# Mutating a minibinder against Leptospira RuvA

The starting design is a 63-residue minibinder whose three helices rest against the N-terminal domain protein of the Holliday junction DNA helicase RuvA from Leptospira.

Target sequence: MISGLKGILRKLEVGFVHIETGGITYEVTISFKTYLELKNLPLLKEVQLQIFHSINERGQKLFGFLTEQDKEFFKVMKGLQGIGELTALKILSFFSAEDLYRIVQSGEVKELEKIPKVKGKTSEKIFLR

Starting design: SEEQRKEFYEALKEFLLFLIDGEGGLSEEEKKEKARKKLKRLREVAGDIDLFEELFKEAKEKQ

Predicted complex (target, then binder):
Amino acid sequence: MISGLKGILRKLEVGFVHIETGGITYEVTISFKTYLELKNLPLLKEVQLQIFHSINERGQKLFGFLTEQDKEFFKVMKGLQGIGELTALKILSFFSAEDLYRIVQSGEVKELEKIPKVKGKTSEKIFLR
Amino acid sequence: SEEQRKEFYEALKEFLLFLIDGEGGLSEEEKKEKARKKLKRLREVAGDIDLFEELFKEAKEKQ
């Protein structure tokens, strides 16, 4: 099981990243929020991601997160009945575990306005799927 | 209790799914009002149990 990857950022797209380490290039599925954070880095920069290694009868997939908190939040969301891996990633595109904690503790809906809006053709396409 | 735990997770699910998927045809103000109601319910359900704290304990410990 792969729980983390540290390597060279070879490719960055909406929905995935390529990380090269030890002569191997890994394709890692990421949230749109993570994409936005990574796109501010130059290509070929070294990055480190926390990894959830999804293994099932259909195959394998690596999901990548910038923090352990987001990885744990993803695992909690994925464990809810009716929420799959892609929906859990979609939730993380709107807010982190830390954001959600702040919102619920305050009870103020206006705290939702502090979360970067991911509205756009690409984000709406992901959201509607 | 198990009943409280189930109710908390259902409220959490309803809140999160509304935020990311919503209801079509709602104005910005209608979305905010519905979000406020779901948040209020989530806080009410979580108020007497530590399930909310357990869910986010890693976020608190990273300070």

In binder helix 1, L16, L19 and I20 cover a largely hydrophobic patch around target I91 and F95. Helix 2 follows the target from I103 to E113, while helix 3 sets F52 and F56 against target Y101. All structures and binding effects here are predicted, not measured. Each mutant is compared with the parent sequence, the best design so far, and residues are the binder's unless marked as the target's.

## Y9->W and L12->Y

Q: Y9 rests on target L80, and L12 grazes target M77 and L100. How should a mutant enlarging both rank against the parent sequence?

A: Below it, by prediction. No reliable pose emerges, so contacts cannot explain the loss.

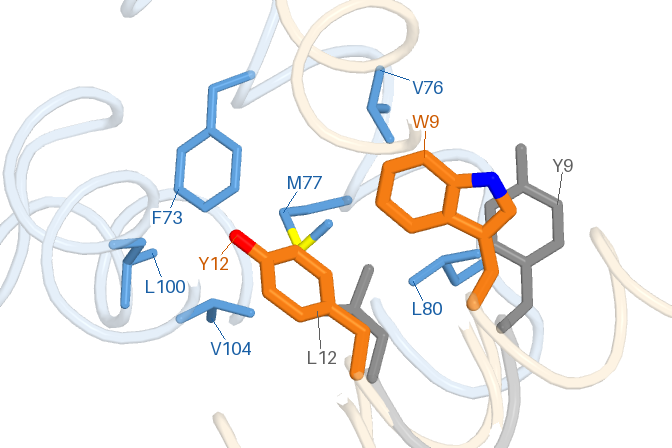
Y9->W and L12->Y near target M77, L80 and L100, with old side chains gray, new ones orange and target residues blue. The close-ups each come from a single predicted structure, whose polar contacts are dashed; only those that persist from model to model count as bonds in the text.

## K13->I, L39->E, R43->Q and K60->A

Q: K13 hydrogen-bonds to the target backbone at Q81, and R43 does so at target V104 and Q105. L39 lies on target I103 and V104, and K60 brushes target Y101. Is this mutant a stronger binder or a weaker one?

A: A weaker one, as modelled, with no dependable pose. Placing a charge against hydrophobic side chains may contribute.

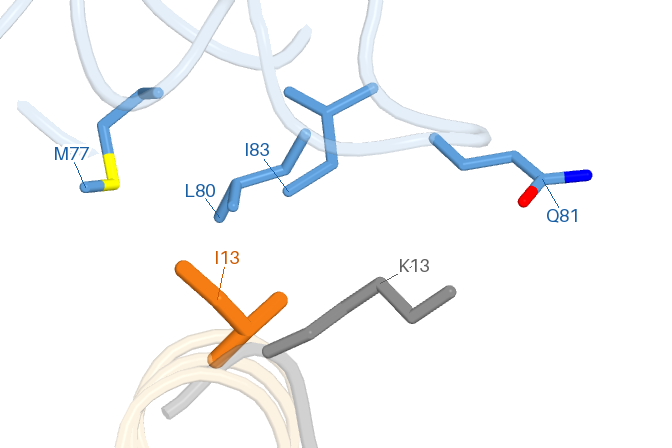
K13->I, laid onto the parent's pose, near target L80, Q81 and I83.

## K32->Y and L39->H

Q: K32 forms a salt bridge with target E113, and L39 touches target I103, V104 and G107. Will the target be bound less tightly after these mutations?

A: No, about equally tightly in the prediction, so the parent sequence stays. The pose shifts, both new rings meet target V109, and H39 hydrogen-bonds to the backbone of target I103, perhaps offsetting the lost salt bridge.

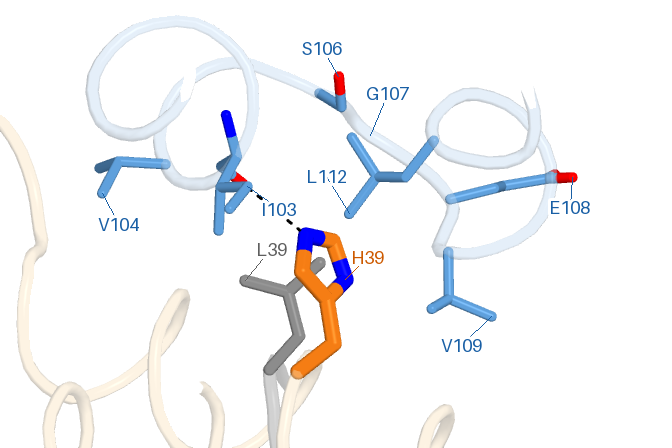
L39->H near target I103, V104 and V109.

## K13->Q and R43->M

Q: K13 bonds to the backbone of target Q81, and R43 to that of target V104 and Q105. Would neutral replacements make the binder better?

A: Probably not; predicted binding is worse. The pose is uncertain, though methionine's side chain cannot donate arginine's hydrogen bonds, which may matter.

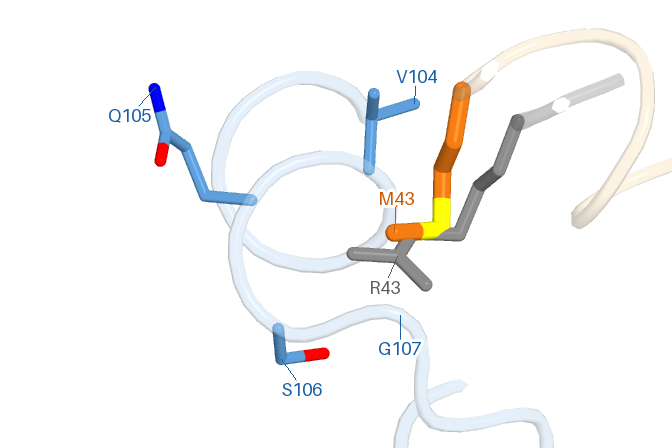
R43->M near target V104, Q105 and G107.

## K13->R, R43->K, D48->N and L55->V

Q: K13 and R43 hold the same backbone sites, loop residue D48 has no steady contact, and L55 skims target V76. Where should this mutant rank?

A: Above the parent sequence in predicted binding, and all four mutations carry forward. In a shifted pose, R13 and K43 keep hydrogen bonds to target Q81 and Q105, and V55 settles on target V76. Closer seating of helix 3 may help, but no mutation is tested alone.

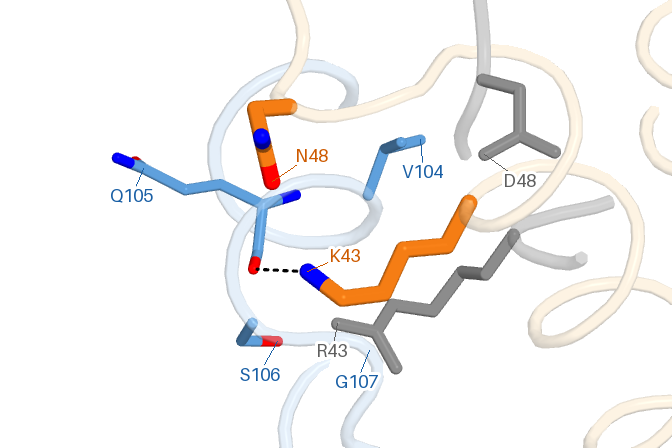
R43->K and D48->N near target V104 and Q105.

## I20->V and K43->R

Q: I20 sits against target I91 and F94, and K43 bonds to the backbone of target Q105. Which better describes this mutant, stronger or weaker?

A: Weaker, by prediction. V20 keeps its partners and adds target K90, and R43 regains the bond to target V104. The cost may lie in helix 3, which loses contacts with target E68, E72 and K75.

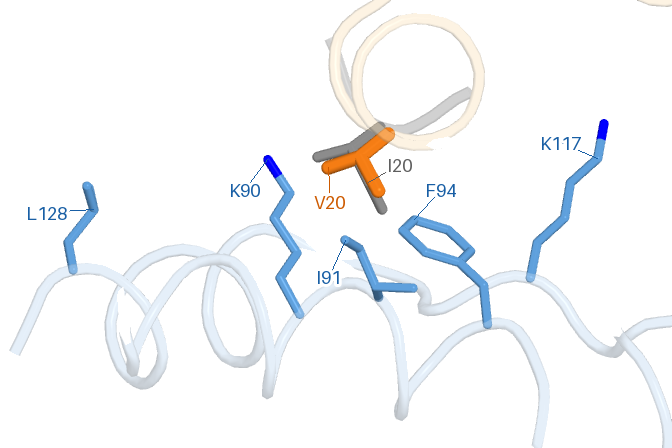
I20->V near target K90, I91 and F94.

## Y9->R and K32->R

Q: Y9 leans on target L80, and K32 pairs with target E113. Will arginines here loosen binding?

A: No, binding is predicted to tighten, and both join the parent sequence. R9 still touches target L80, while R32 keeps the salt bridge and lies against target V109 and E113. Arginine's broad, flat tip may let it pack and pair charges at once.

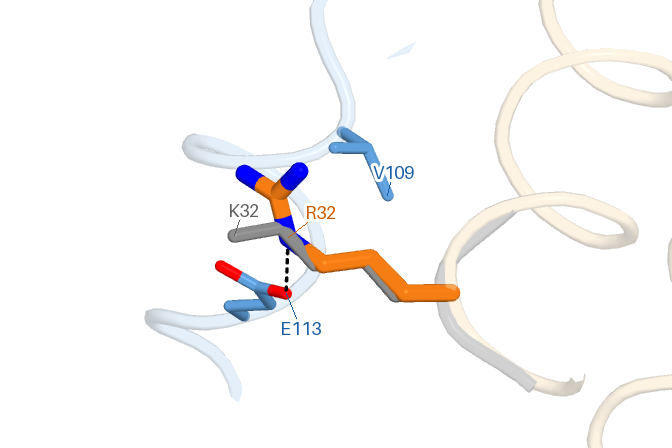
K32->R near target V109 and E113.

## L19->A and F52->M

Q: L19 contacts target F95 and L112, and F52 covers target L100, Y101 and V104. Would slimmer side chains make the binder better?

A: Probably, yes; computed binding improves, and both are kept. A19 still meets target F95, M52 retains the ring's partners, and E53 and F56 reach target Y101. Less bulk and a flexible methionine may let the helices settle closer.

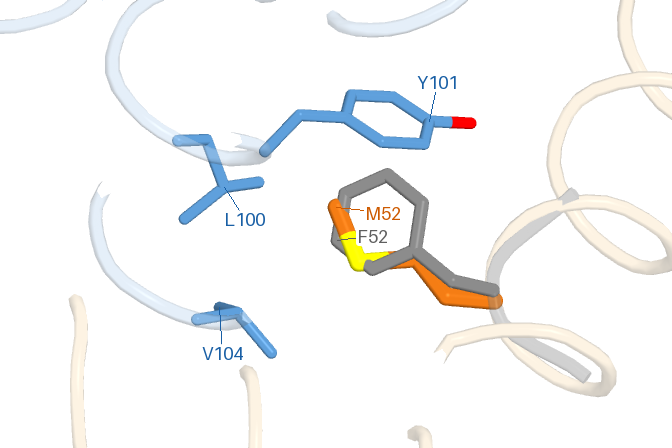
F52->M near target L100, Y101 and V104.

## R9->Y and F56->Y

Q: R9 touches target L80, and F56 nestles among target E72, F73, V76 and Y101. How should the double tyrosine mutant rank?

A: Far below the parent sequence, as predicted binding goes. Y9 still touches target L80, but Y56 has no steady contact, and other helix 3 contacts vanish. The added hydroxyl may fit poorly in this mostly nonpolar site.

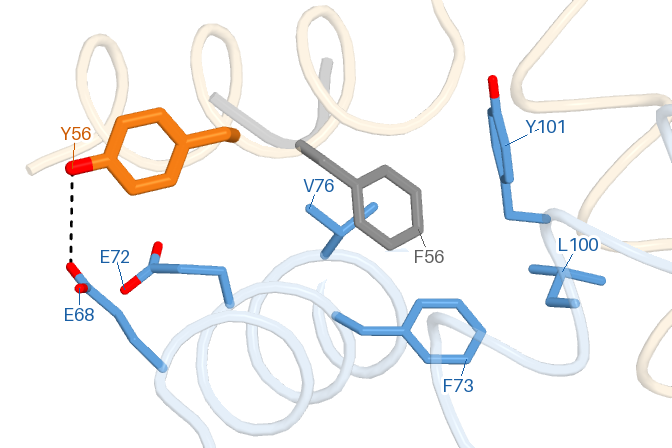
F56->Y near target E72, F73, V76 and Y101.

## K31->R and A59->G

Q: K31 in helix 2 has no lasting contact, while the backbone of A59 hydrogen-bonds to target K75. Is this mutant stronger or weaker?

A: Weaker, as computed. R31 only grazes target R129, and G59 loses the hydrogen bond. Glycine's flexibility may loosen the end of helix 3.

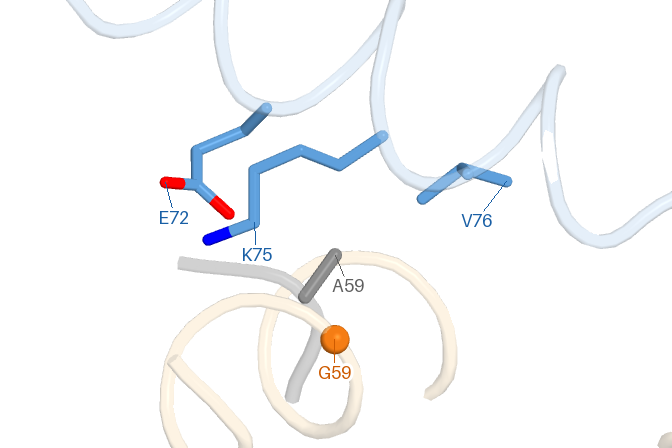
A59->G near target E72, K75 and V76.

## V55->I and K60->R

Q: V55 rests on target V76, and K60 touches target E72 and forms a salt bridge with target E68. Will this mutant bind less tightly?

A: No, predicted binding is about equal, and neither mutation is kept. I55 stays on target V76, and R60 moves the salt bridge to target E72, apparently an even trade.

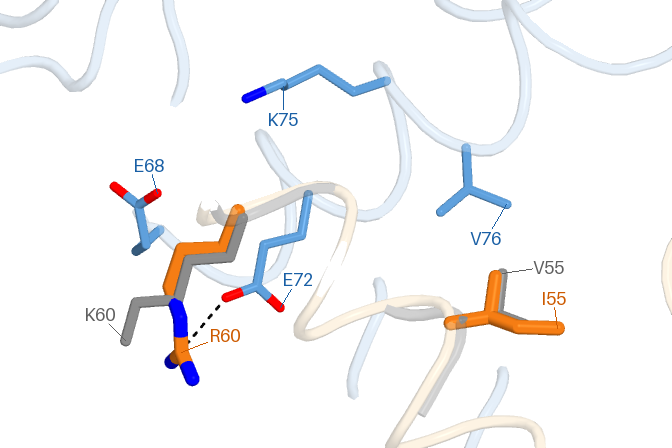
K60->R and V55->I near target E68, E72 and V76.

## L16->F and E28->M

Q: L16 sits among target F73, M77, I91 and F95, while E28 in helix 2 has no steady partner. Would these mutations improve the binder?

A: Probably not; it is modelled as worse. F16 adds target L100 and M28 reaches target L128, but L12 leaves target L80 and L39 leaves target V104. The larger ring may displace nearby packing.

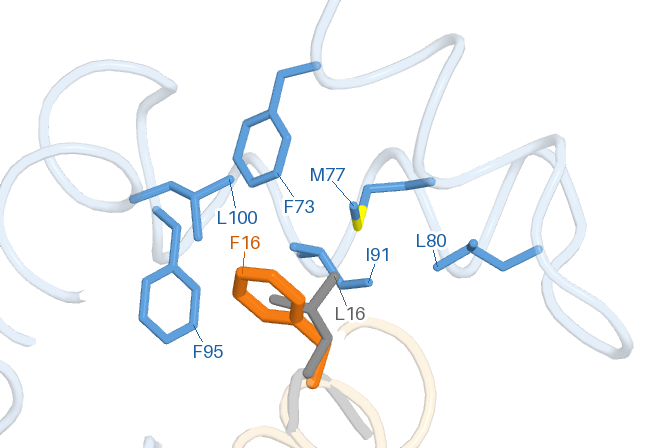
L16->F near target F73, M77, I91 and F95.

## R9->W and R32->Y

Q: R9 lies on target L80, and R32 touches target V109 and pairs with target E113. Where should this aromatic mutant rank?

A: Far below the parent sequence, by prediction. W9 adds target V76 as V55 loses it, and Y32 trades the salt bridge for a hydrogen bond. Since Y32 is tolerated alongside H39 in an earlier mutant, crowding by tryptophan is a plausible contributor.

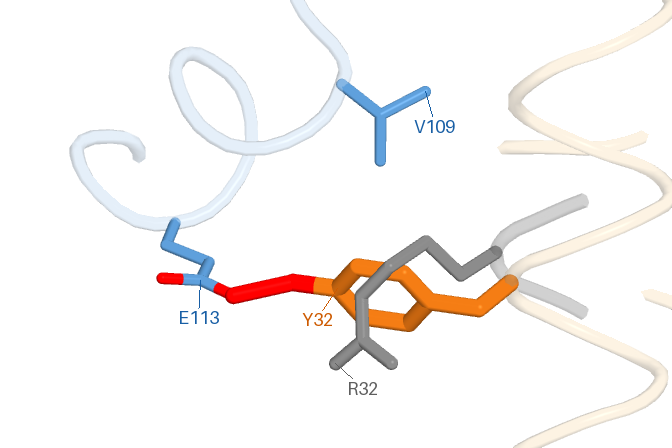
R32->Y near target V109 and E113.

## K31->E and M52->V

Q: K31 has no steady partner, and M52 spans target L100, Y101 and V104. Is this a stronger binder or a weaker one?

A: A much weaker one, as modelled. E31 gains a salt bridge with target K119, but V52 keeps only target Y101. Valine is probably too short to cover this patch.

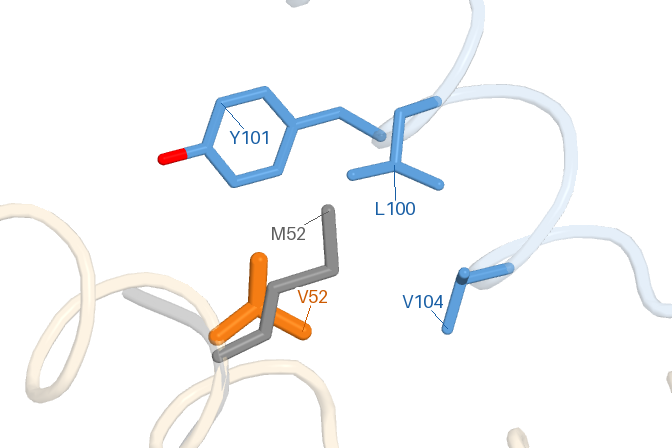
M52->V near target L100, Y101 and V104.

## R9->Y, A19->L, M52->F and E53->K

Q: R9 touches target L80, A19 meets target F95, and M52 and E53 share target Y101. Will the target be held less tightly after these mutations?

A: Yes, less tightly, by prediction. Y9 and F52 keep the same partners and L19 adds target L112, I126 and F127, but K53 only skims target Y101 and L16 loses target F73. Bulk at position 19 may unsettle neighboring packing.

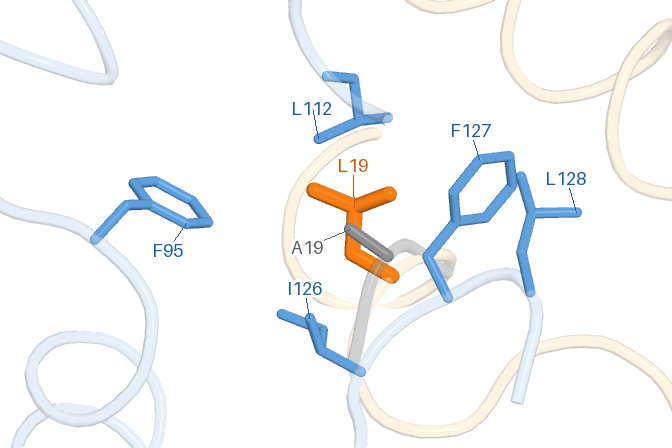
A19->L near target F95, L112, I126 and F127.

## F18->W and A19->M

Q: F18 makes no steady contact, and A19 lies against target F95. Would enlarging both make the binder better?

A: Probably not; predicted binding is far worse. W18 finds no lasting partner, and M19 touches target F94 and F95 while its backbone bonds to target K117. I20 loses target K90, again hinting that bulk here disturbs helix 1.

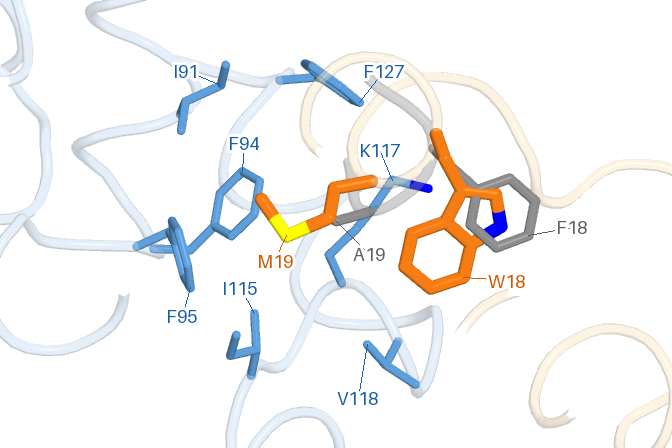
A19->M and F18->W near target F94, F95 and K117.

## A19->G and F56->L

Q: A19 meets target F95, and F56 contacts target E72, F73, V76 and Y101. How should a mutant shrinking both rank?

A: Far below the parent sequence, as computed. G19 loses its contact, while L56 keeps the same partners. Glycine may destabilize helix 1, and leucine may fill the ring's site less fully; their effects cannot be separated.

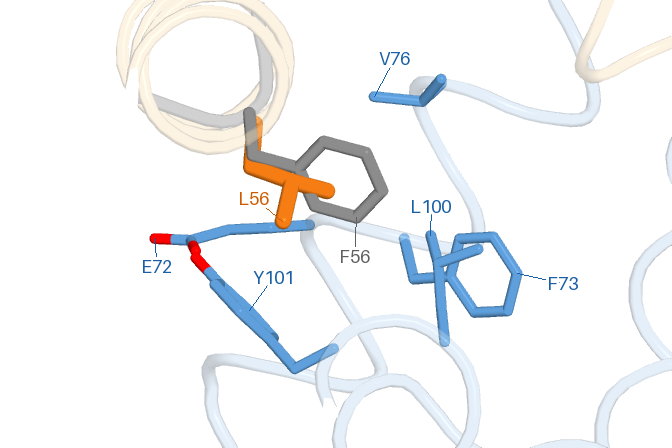
F56->L near target E72, F73, V76 and Y101.

## A35->L, L51->V, K60->R and K62->S

Q: A35 grazes target V109 and L112, and L51 has no steady contact. K60 pairs with target E68, and the backbone of K62 bonds to target K75. Is this mutant stronger or weaker?

A: Stronger, by prediction, and all four mutations are kept. L35 rests on target L112, V51 has no steady partner, R60 pairs with target E72, and S62 retains the backbone bond. Leucine may fill a hydrophobic gap beside helix 2, though its contribution is not isolated.

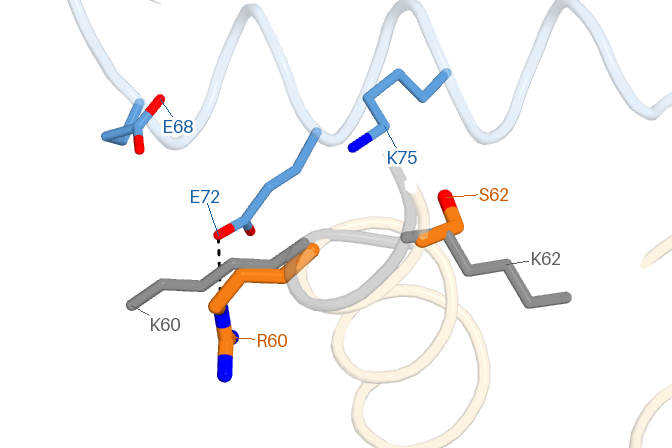
K60->R and K62->S near target E68, E72 and K75.

## What the target wants

This last mutant is the best overall, with a confidently modelled interface and far better predicted binding than the start.

Final design: SEEQRKEFREALREFLLFAIDGEGGLSEEEKREKLRKKLKRLKEVAGNIDVMEEVFKEARESQ

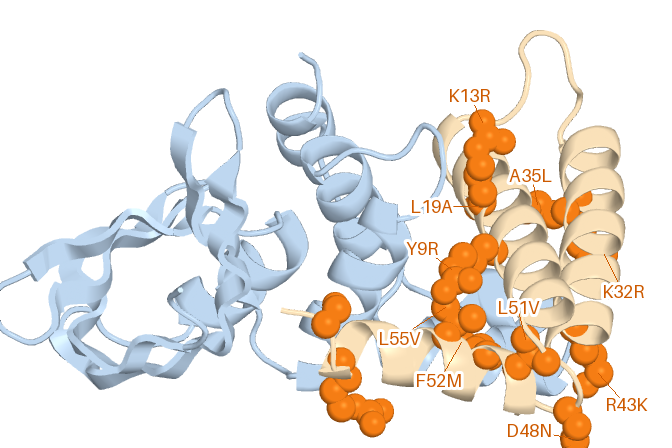
The final complex, with the target pale blue, the binder pale orange and side chains that differ from the start as orange spheres.

The predictions favor a closely fitted hydrophobic center. Helix 1 places L16 among target F73, M77, I91 and F95, a small A19 against target F95, and I20 on target I91. Helix 2 sets L35 on target L112 and L39 on target I103. Helix 3 supplies a long M52 across target L100, Y101 and V104, with V55 and an unsubstituted F56 ring against target V76.

Around this center, they favor positive side chains: R9 beside target L80, R13 and K43 donating hydrogen bonds to the target backbone, and R32 and R60 pairing with target E113 and E72.

Because the mutations come in groups, the warnings are inferences. The predictions disfavor mutants with aromatics at position 9 or 16, neutral residues at 13 and 43, glycine at 19 or 59, bulk at 19, valine at 52, or tyrosine or leucine at 56. New contacts at the edge do not appear to repay disturbed packing in the center.